A methionine on a helix of the target, a CinA C-terminal domain-containing protein from Pseudomonadota, offers a hydrophobic resting place to both a strand and a helix of an 81-residue starting minibinder. That binder strand, its second, also pairs with a target strand. All structures and binding effects here are computed predictions, and experiments might show otherwise.

The target sequence is: MFFDFSLLSQTKKILQIAEEKNLKIAIAESCTGGLLSALFTEIPGSSKVLECGFVVYSNQAKIEMLAVNKQTLEKFGAVSEEIAQEMAQGVLKNSAADIAIAITGIAGPDGGSDEKPVGLVYIALNKLVRKFYFSGNRHEIRKSTLISALQMIENAIQTRS

The starting binder is: MFFLYIAIVEEEEKGKKVPFAMIGDKSKQEKIKKFLLKVAFRIIKRFKEKYGENLKFKSITIYRQDLKTGEREKIYELNLN

The two are predicted to dock like this:
Amino acid sequence: MFFDFSLLSQTKKILQIAEEKNLKIAIAESCTGGLLSALFTEIPGSSKVLECGFVVYSNQAKIEMLAVNKQTLEKFGAVSEEIAQEMAQGVLKNSAADIAIAITGIAGPDGGSDEKPVGLVYIALNKLVRKFYFSGNRHEIRKSTLISALQMIENAIQTRS
Amino acid sequence: MFFLYIAIVEEEEKGKKVPFAMIGDKSKQEKIKKFLLKVAFRIIKRFKEKYGENLKFKSITIYRQDLKTGEREKIYELNLN
Repeated sequence: MFFDFSLLSQTKKILQIAEEKNLKIAIAESCTGGLLSALFTEIPGSSKVLECGFVVYSNQAKIEMLAVNKQTLEKFGAVSEEIAQEMAQGVLKNSAADIAIAITGIAGPDGGSDEKPVGLVYIALNKLVRKFYFSGNRHEIRKSTLISALQMIENAIQTRS
Repeated sequence: MFFLYIAIVEEEEKGKKVPFAMIGDKSKQEKIKKFLLKVAFRIIKRFKEKYGENLKFKSITIYRQDLKTGEREKIYELNLN
């Protein structure tokens, strides 16, 4: 069972609130591989709220699909506050969404370094960016990322009129 | 109903494949296809700028993949040679 009851329940709540407020959500994913988008699609009626998902594993995909700046990527790396922010802006530019959520990080088991360890994840919501250090294996890091992304989305939609 | 739309640009010389993907509702499939094609041609342009204008590409292919079963259907193909 990939999506537990808690994830599905929170996603259903988010979709209900966003629909009531006529808000559209679009998603960009790197380290989560499309799991956040898929979680939304598990809830019937999600198409009223979810615009699309961008799955952008490679730097080339980030540049070409989301207009991420090549020089920013070279300077800060794909797992950075700067790139998470640019990914979210790219989502807003390339969709009709009111809310963009963008995820970049290191789910492992490989790809980490002393400065950027496995479990480092940045989540951007529009202009807000949060940095996380999650523990565990690849599955656990991805799940923790989904939980945190849902919480950021829920907070954002509850405060909008 | 949402699907995974996968585009693949294939280079002729070494057979290198450049995949990229988008999740979207089937009702917007033509808009998604047009966007993925635009991205595919940008990739081709950038590769030619980097490796030479004589670099040849074999194809652009777009698949629609079921999110639950993983079954993949080709919905578009453009031969470039």

Each round edits the baseline, the best design so far. Residues belong to the binder unless assigned to the target.

In round 1, carrying Phe20Tyr + Ala21Tyr + Lys28His + Val39Thr, the binder forms a weaker predicted interaction than the baseline. Position 21 loses its backbone hydrogen bond to target Val55, position 28 its salt bridge to target Glu51, and position 39 its packing against target Met65. Any of these losses could contribute.

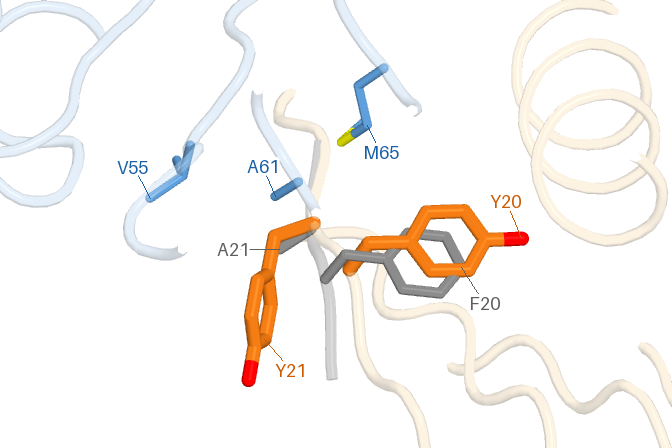
Ala21Tyr and Phe20Tyr near target Val55, Ala61 and Met65, with old side chains gray, new ones orange and target residues blue. Each close-up shows one of several predicted models, with close polar atoms joined by dashes; some don't hold up in repeat predictions, and the text doesn't count them.

For the Leu36Met variant of round 2, computed binding strength stays about the same, so the baseline stands. Leucine in the first helix only grazes target Met65, and methionine makes no lasting contact, suggesting a peripheral position.

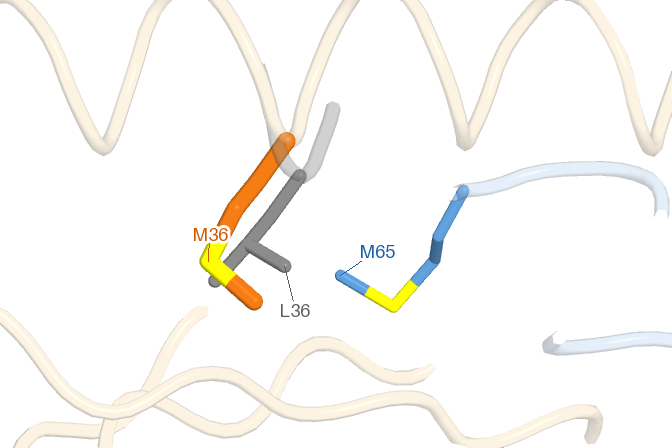
Leu36Met beside target Met65.

Here is what Phe2Met + Ala21Ser + Ile23Arg + Arg46Lys does in round 3: it sharply lowers predicted affinity. In the baseline, Phe2 rests against target Thr41, Ser47 and Leu50, while Ile23 touches target Ser37 and pairs with target Gly53. The variant cannot be placed reliably, so disruption of this packing is only a plausible cause.

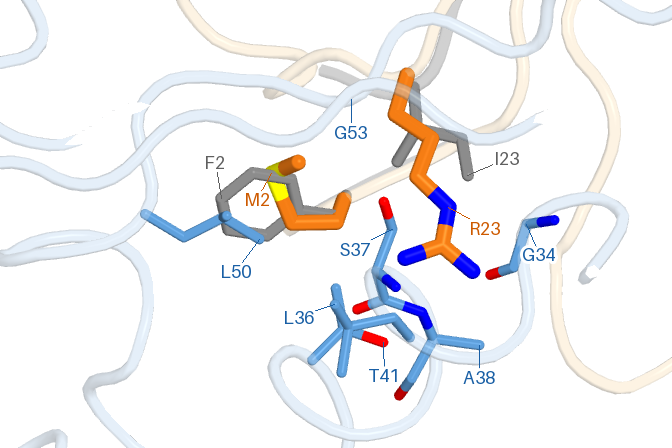
Ile23Arg and Phe2Met, overlaid on the baseline pose, near target Ser37, Thr41, Leu50 and Gly53.

Relative to the baseline, Ala21Asn in round 4 is predicted to bind worse. The backbone hydrogen bond to target Val55 gives way to glancing contact. This single edit suggests that a side chain can unsettle strand pairing even though the bond itself belongs to the backbone.

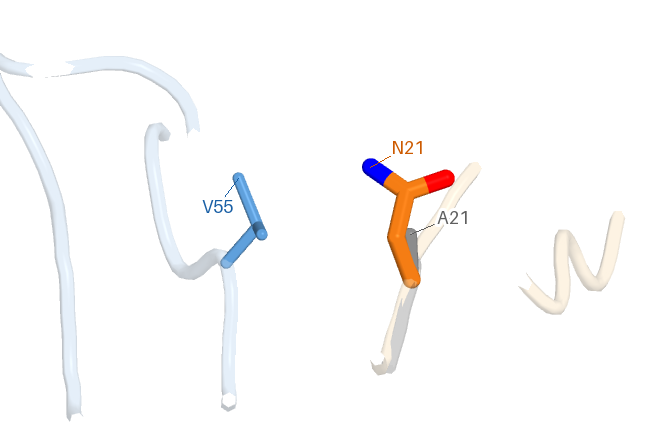
Ala21Asn opposite target Val55.

With Phe35Trp + Arg46Tyr, round 5 yields a weaker modelled interaction. Phe35 normally nestles against target Phe54, Met65 and Asn94, and Arg46 forms a salt bridge with target Glu64. A larger ring may fit poorly, and tyrosine lacks the charge, but the variant's placement is uncertain.

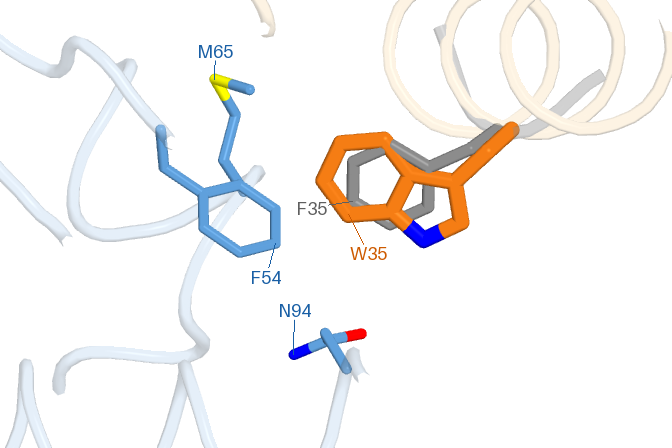
Phe35Trp among target Phe54, Met65 and Asn94.

For Ala21Gly + Ile43Val in round 6, predicted binding strength shrinks. The bond to target Val55 and the packing against target Glu64 survive, and Arg42 even gains a salt bridge to that glutamate. The contacts do not explain the decline, although glycine's flexibility generally suits strands poorly.

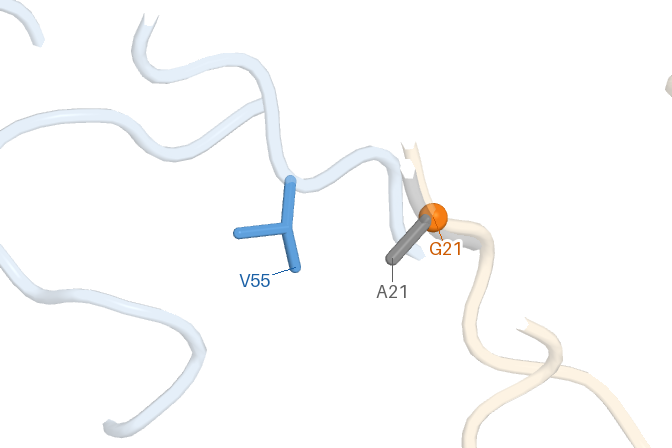
Ala21Gly opposite target Val55.

In round 7, Met22Val + Lys28His + Phe35Asn + Val39Leu greatly lowers computed affinity. No dependable binding arrangement emerges. Met22 and Phe35 both cover target Phe54 in the baseline, so shortening one and making the other polar may leave that hydrophobic surface poorly matched.

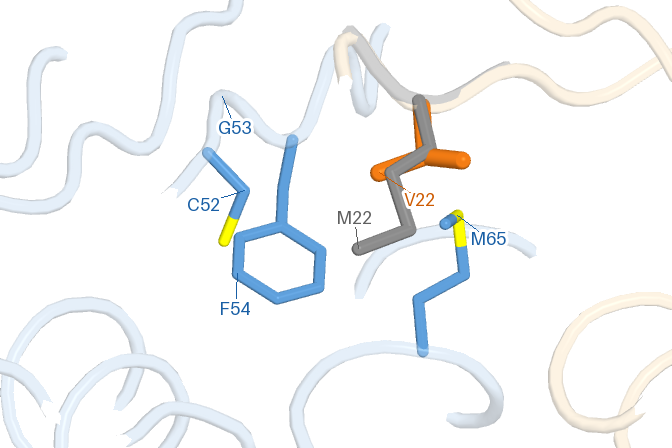
Met22Val, overlaid on the baseline pose, near target Cys52, Phe54 and Met65.

Relative to the baseline, Leu4Lys + Phe47Leu in round 8 is expected to bind far better, and it becomes the new baseline. Neither old residue holds a steady contact. Lys4, on the first strand, now donates a hydrogen bond to the backbone of target Gly33, something a leucine side chain cannot do. On the helix, Leu47 brushes target Gln60, and Ile43 gains packing there. Either edit, or both, could account for the gain.

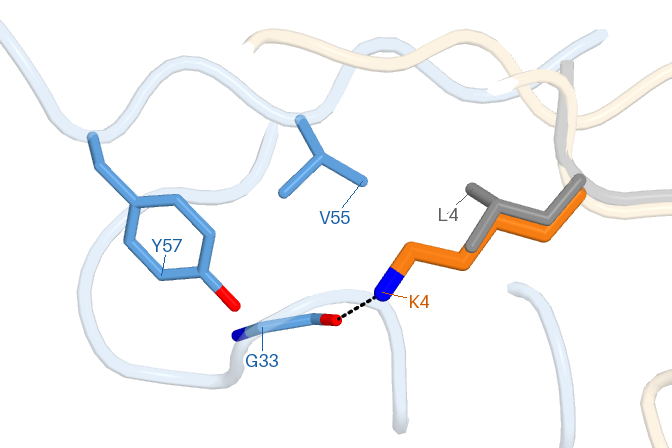
Leu4Lys near target Gly33, Val55 and Tyr57.

Carrying Ala21Tyr + Ile23Leu in round 9, the binder forms a much weaker predicted interaction. Tyr21 lies against target Val55 without the backbone bond, while Leu23 keeps its bond to target Gly53 but loses its packing there and against target Ser37. Ile43 and Leu67 also lose contacts, suggesting a wider shift.

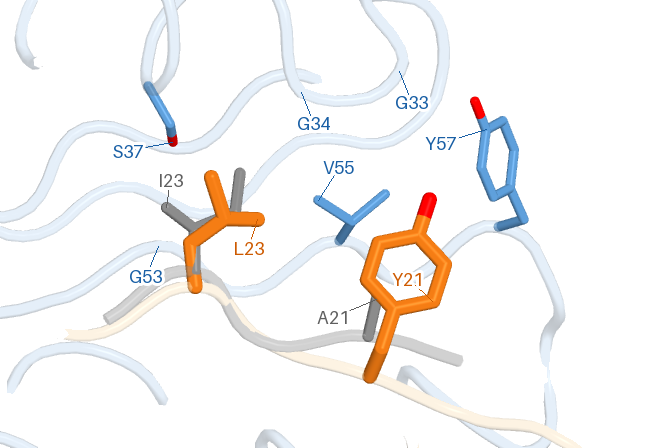
Ile23Leu and Ala21Tyr along target Ser37, Gly53, Val55 and Tyr57.

For Asp25Leu in round 10, modelled binding strength grows, and the edit joins the baseline. Aspartate makes no steady contact from this part of the second strand, whereas leucine settles against target Ser47. An uncharged side chain is probably easier to bury there.

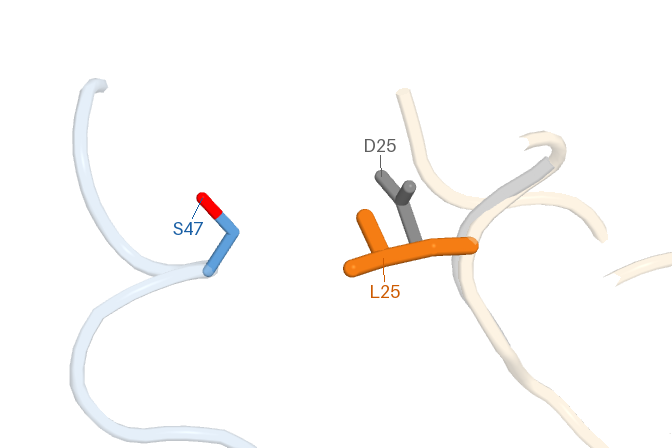
Asp25Leu beside target Ser47.

Here is what Lys4Asn + Met22Asn + Ile23His + Lys28Phe does in round 11: it lowers predicted affinity steeply. The variant has no trustworthy pose. Asn4 may be too short to reach target Gly33, and polar residues at 22 and 23 may spoil the packing against target Cys52, Phe54 and Ser37.

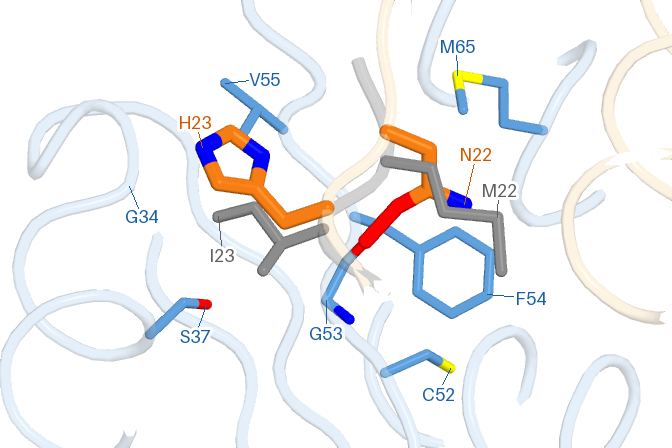
Ile23His and Met22Asn near target Ser37, Cys52, Gly53 and Phe54.

Against the baseline, Met22Tyr + Arg42Asp in round 12 is predicted to bind far worse. Tyr22 keeps target Cys52 and Phe54 and adds target Met65, but Asp42 places a negative charge beside target Glu64, and Leu25 leaves target Ser47. Repulsion, displacement by the larger ring, or both may outweigh the added contact.

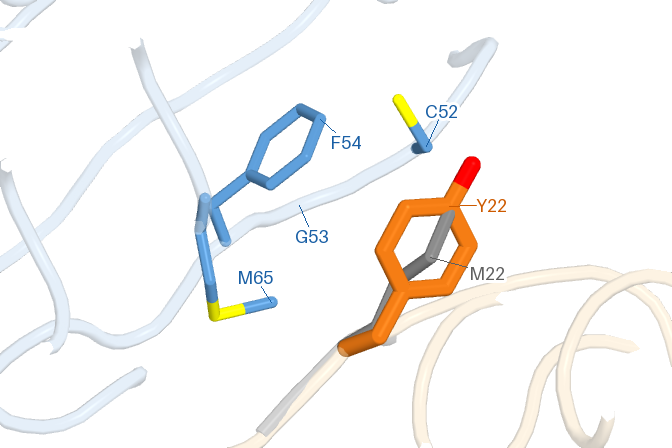
Met22Tyr against target Cys52, Phe54 and Met65.

With Ala21Leu + Arg46Leu, round 13 gives a much weaker computed interaction. Leu21 preserves the pairing with target Val55, while Leu46 trades the salt bridge for packing against target Gln60 and Glu64. Lys4 also loses its bond to target Gly33, so part of the cost may arise away from the edits.

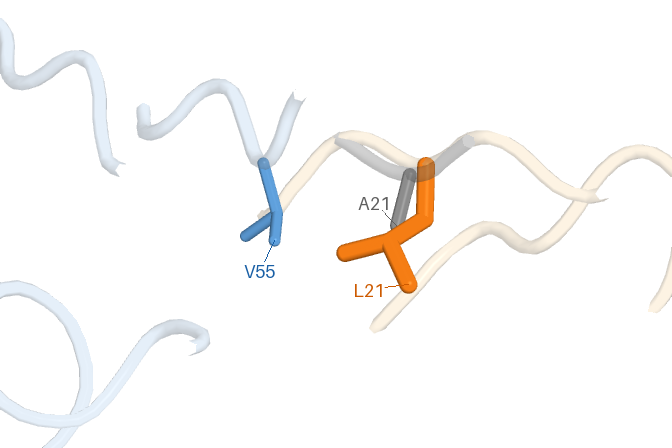
Ala21Leu opposite target Val55.

For Lys33Leu + Val39Ala + Arg46Ala + Arg64Lys in round 14, predicted binding strength grows, and all four edits enter the baseline. Ala39 draws back from target Glu64 and Met65, and Ala46 exchanges the salt bridge for contact with target Gln60. Binder positions 33 and 64 have no steady contact before or after. These contacts do not explain the gain, but they suggest that this salt bridge is dispensable.

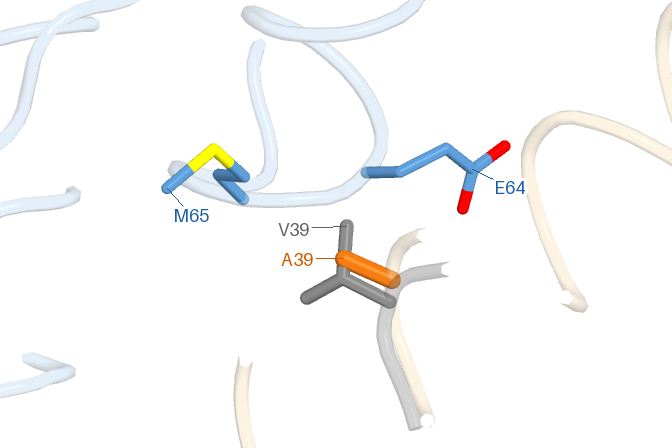
Val39Ala beside target Glu64 and Met65.

In round 15, Pro19Phe + Ala21Val + Met22Asp + Ile23Thr sharply lowers modelled affinity. Every edit falls on the strand that pairs with target Gly53 and Val55, and no reliable complex results. Putting a charge against target Cys52 and Phe54 is one likely penalty.

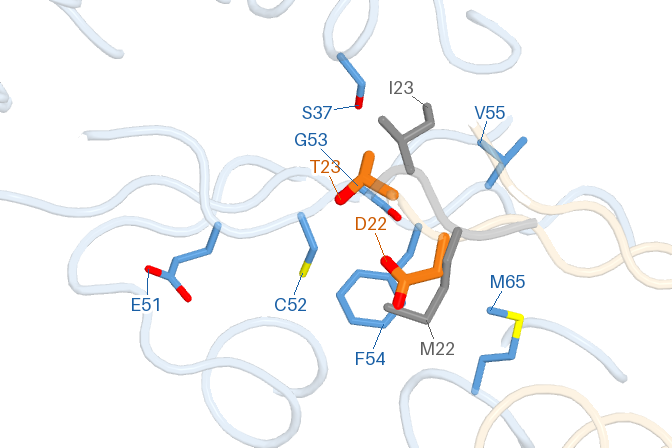
Ile23Thr and Met22Asp, overlaid on the baseline pose, near target Ser37, Cys52, Gly53 and Phe54.

Relative to the baseline, Ala21Met + Ile43Met in round 16 is expected to bind worse. Met21 keeps the backbone bond and reaches target Tyr57, but Met43 loses target Glu64, which Ala39 now touches more closely. Lys4 releases target Gly33 and Ala46 leaves target Gln60, losses that may outweigh the new packing.

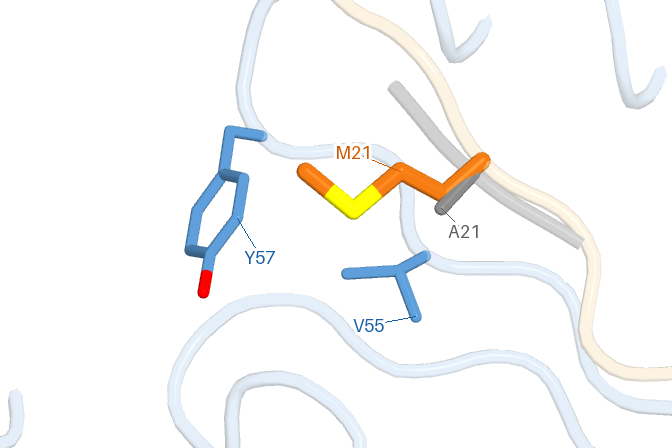
Ala21Met near target Val55 and Tyr57.

Carrying Phe2Leu + Lys4Glu + Leu25Phe + Arg42Glu in round 17, the binder forms a far weaker predicted interaction. Its position on the target is uncertain. Chemically, the Glu4 side chain cannot donate lysine's hydrogen bond to target Gly33, and Glu42 could repel target Glu64.

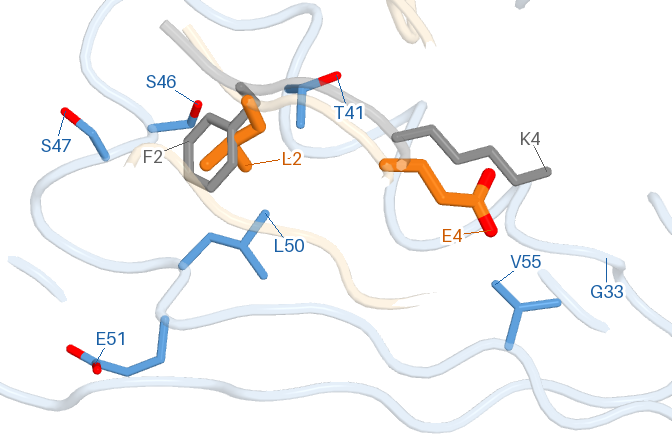
Phe2Leu and Lys4Glu, overlaid on the baseline pose, near target Gly33, Thr41, Ser47 and Leu50.

For Leu67Asp in round 18, computed binding strength shrinks. This loop residue gives up its packing against target Thr41 and merely skims target Met1 and Ala38. A short, charged side chain appears to be a poor substitute for leucine's nonpolar surface.

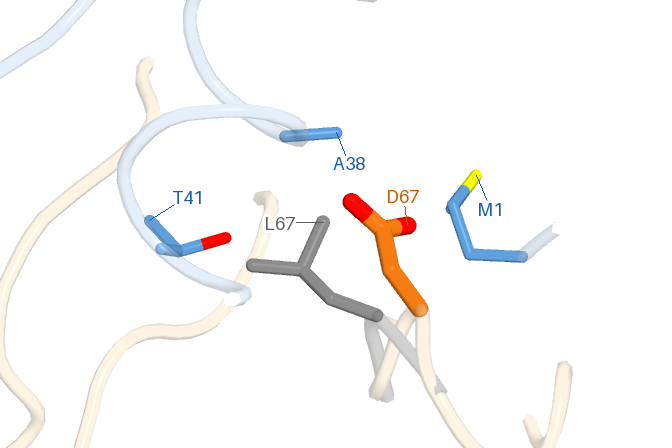
Leu67Asp near target Met1, Ala38 and Thr41.

The best design is therefore that of round 14, carrying Leu4Lys + Asp25Leu + Lys33Leu + Val39Ala + Arg46Ala + Phe47Leu + Arg64Lys. It is predicted to bind far better than the starting binder, with a confidently modelled interface.

Its sequence is: MFFKYIAIVEEEEKGKKVPFAMIGLKSKQEKILKFLLKAAFRIIKALKEKYGENLKFKSITIYKQDLKTGEREKIYELNLN

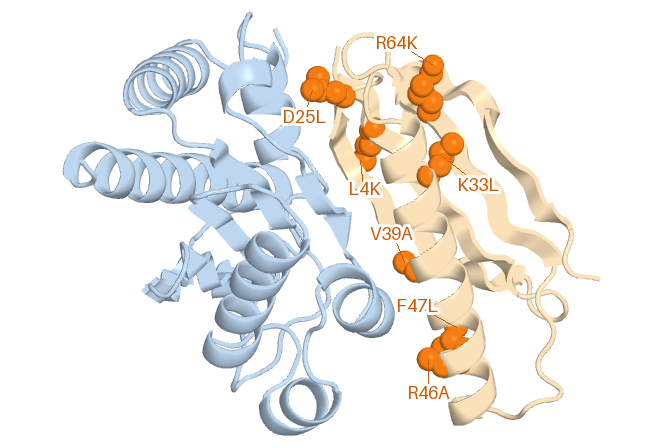
The final complex, with the target pale blue, the binder pale orange and side chains that differ from the start as orange spheres.

The predictions favor a binder strand that pairs with target Gly53 and Val55 through Ile23 and Ala21. Every variant replacing that alanine fares worse, although only asparagine is tested alone. Around the pairing, Phe20, Met22 and Phe35 cover the hydrophobic patch of target Cys52, Phe54 and Met65, while Phe2, Leu25 and Leu67 cover the region of target Thr41 and Ser47. Single edits favor leucine over aspartate at both 25 and 67.

The predictions also favor Lys4, a hydrogen bond donor to target Gly33, in combination with Leu47. Facing target Gln60 and Glu64, the preferred helix keeps Arg42 and Ile43 and can accept alanine at 46. The features to avoid, mostly inferred from combined edits, are bulky or polar residues at 21, polar or charged replacements at 22 and 23, and negative charge beside target Glu64.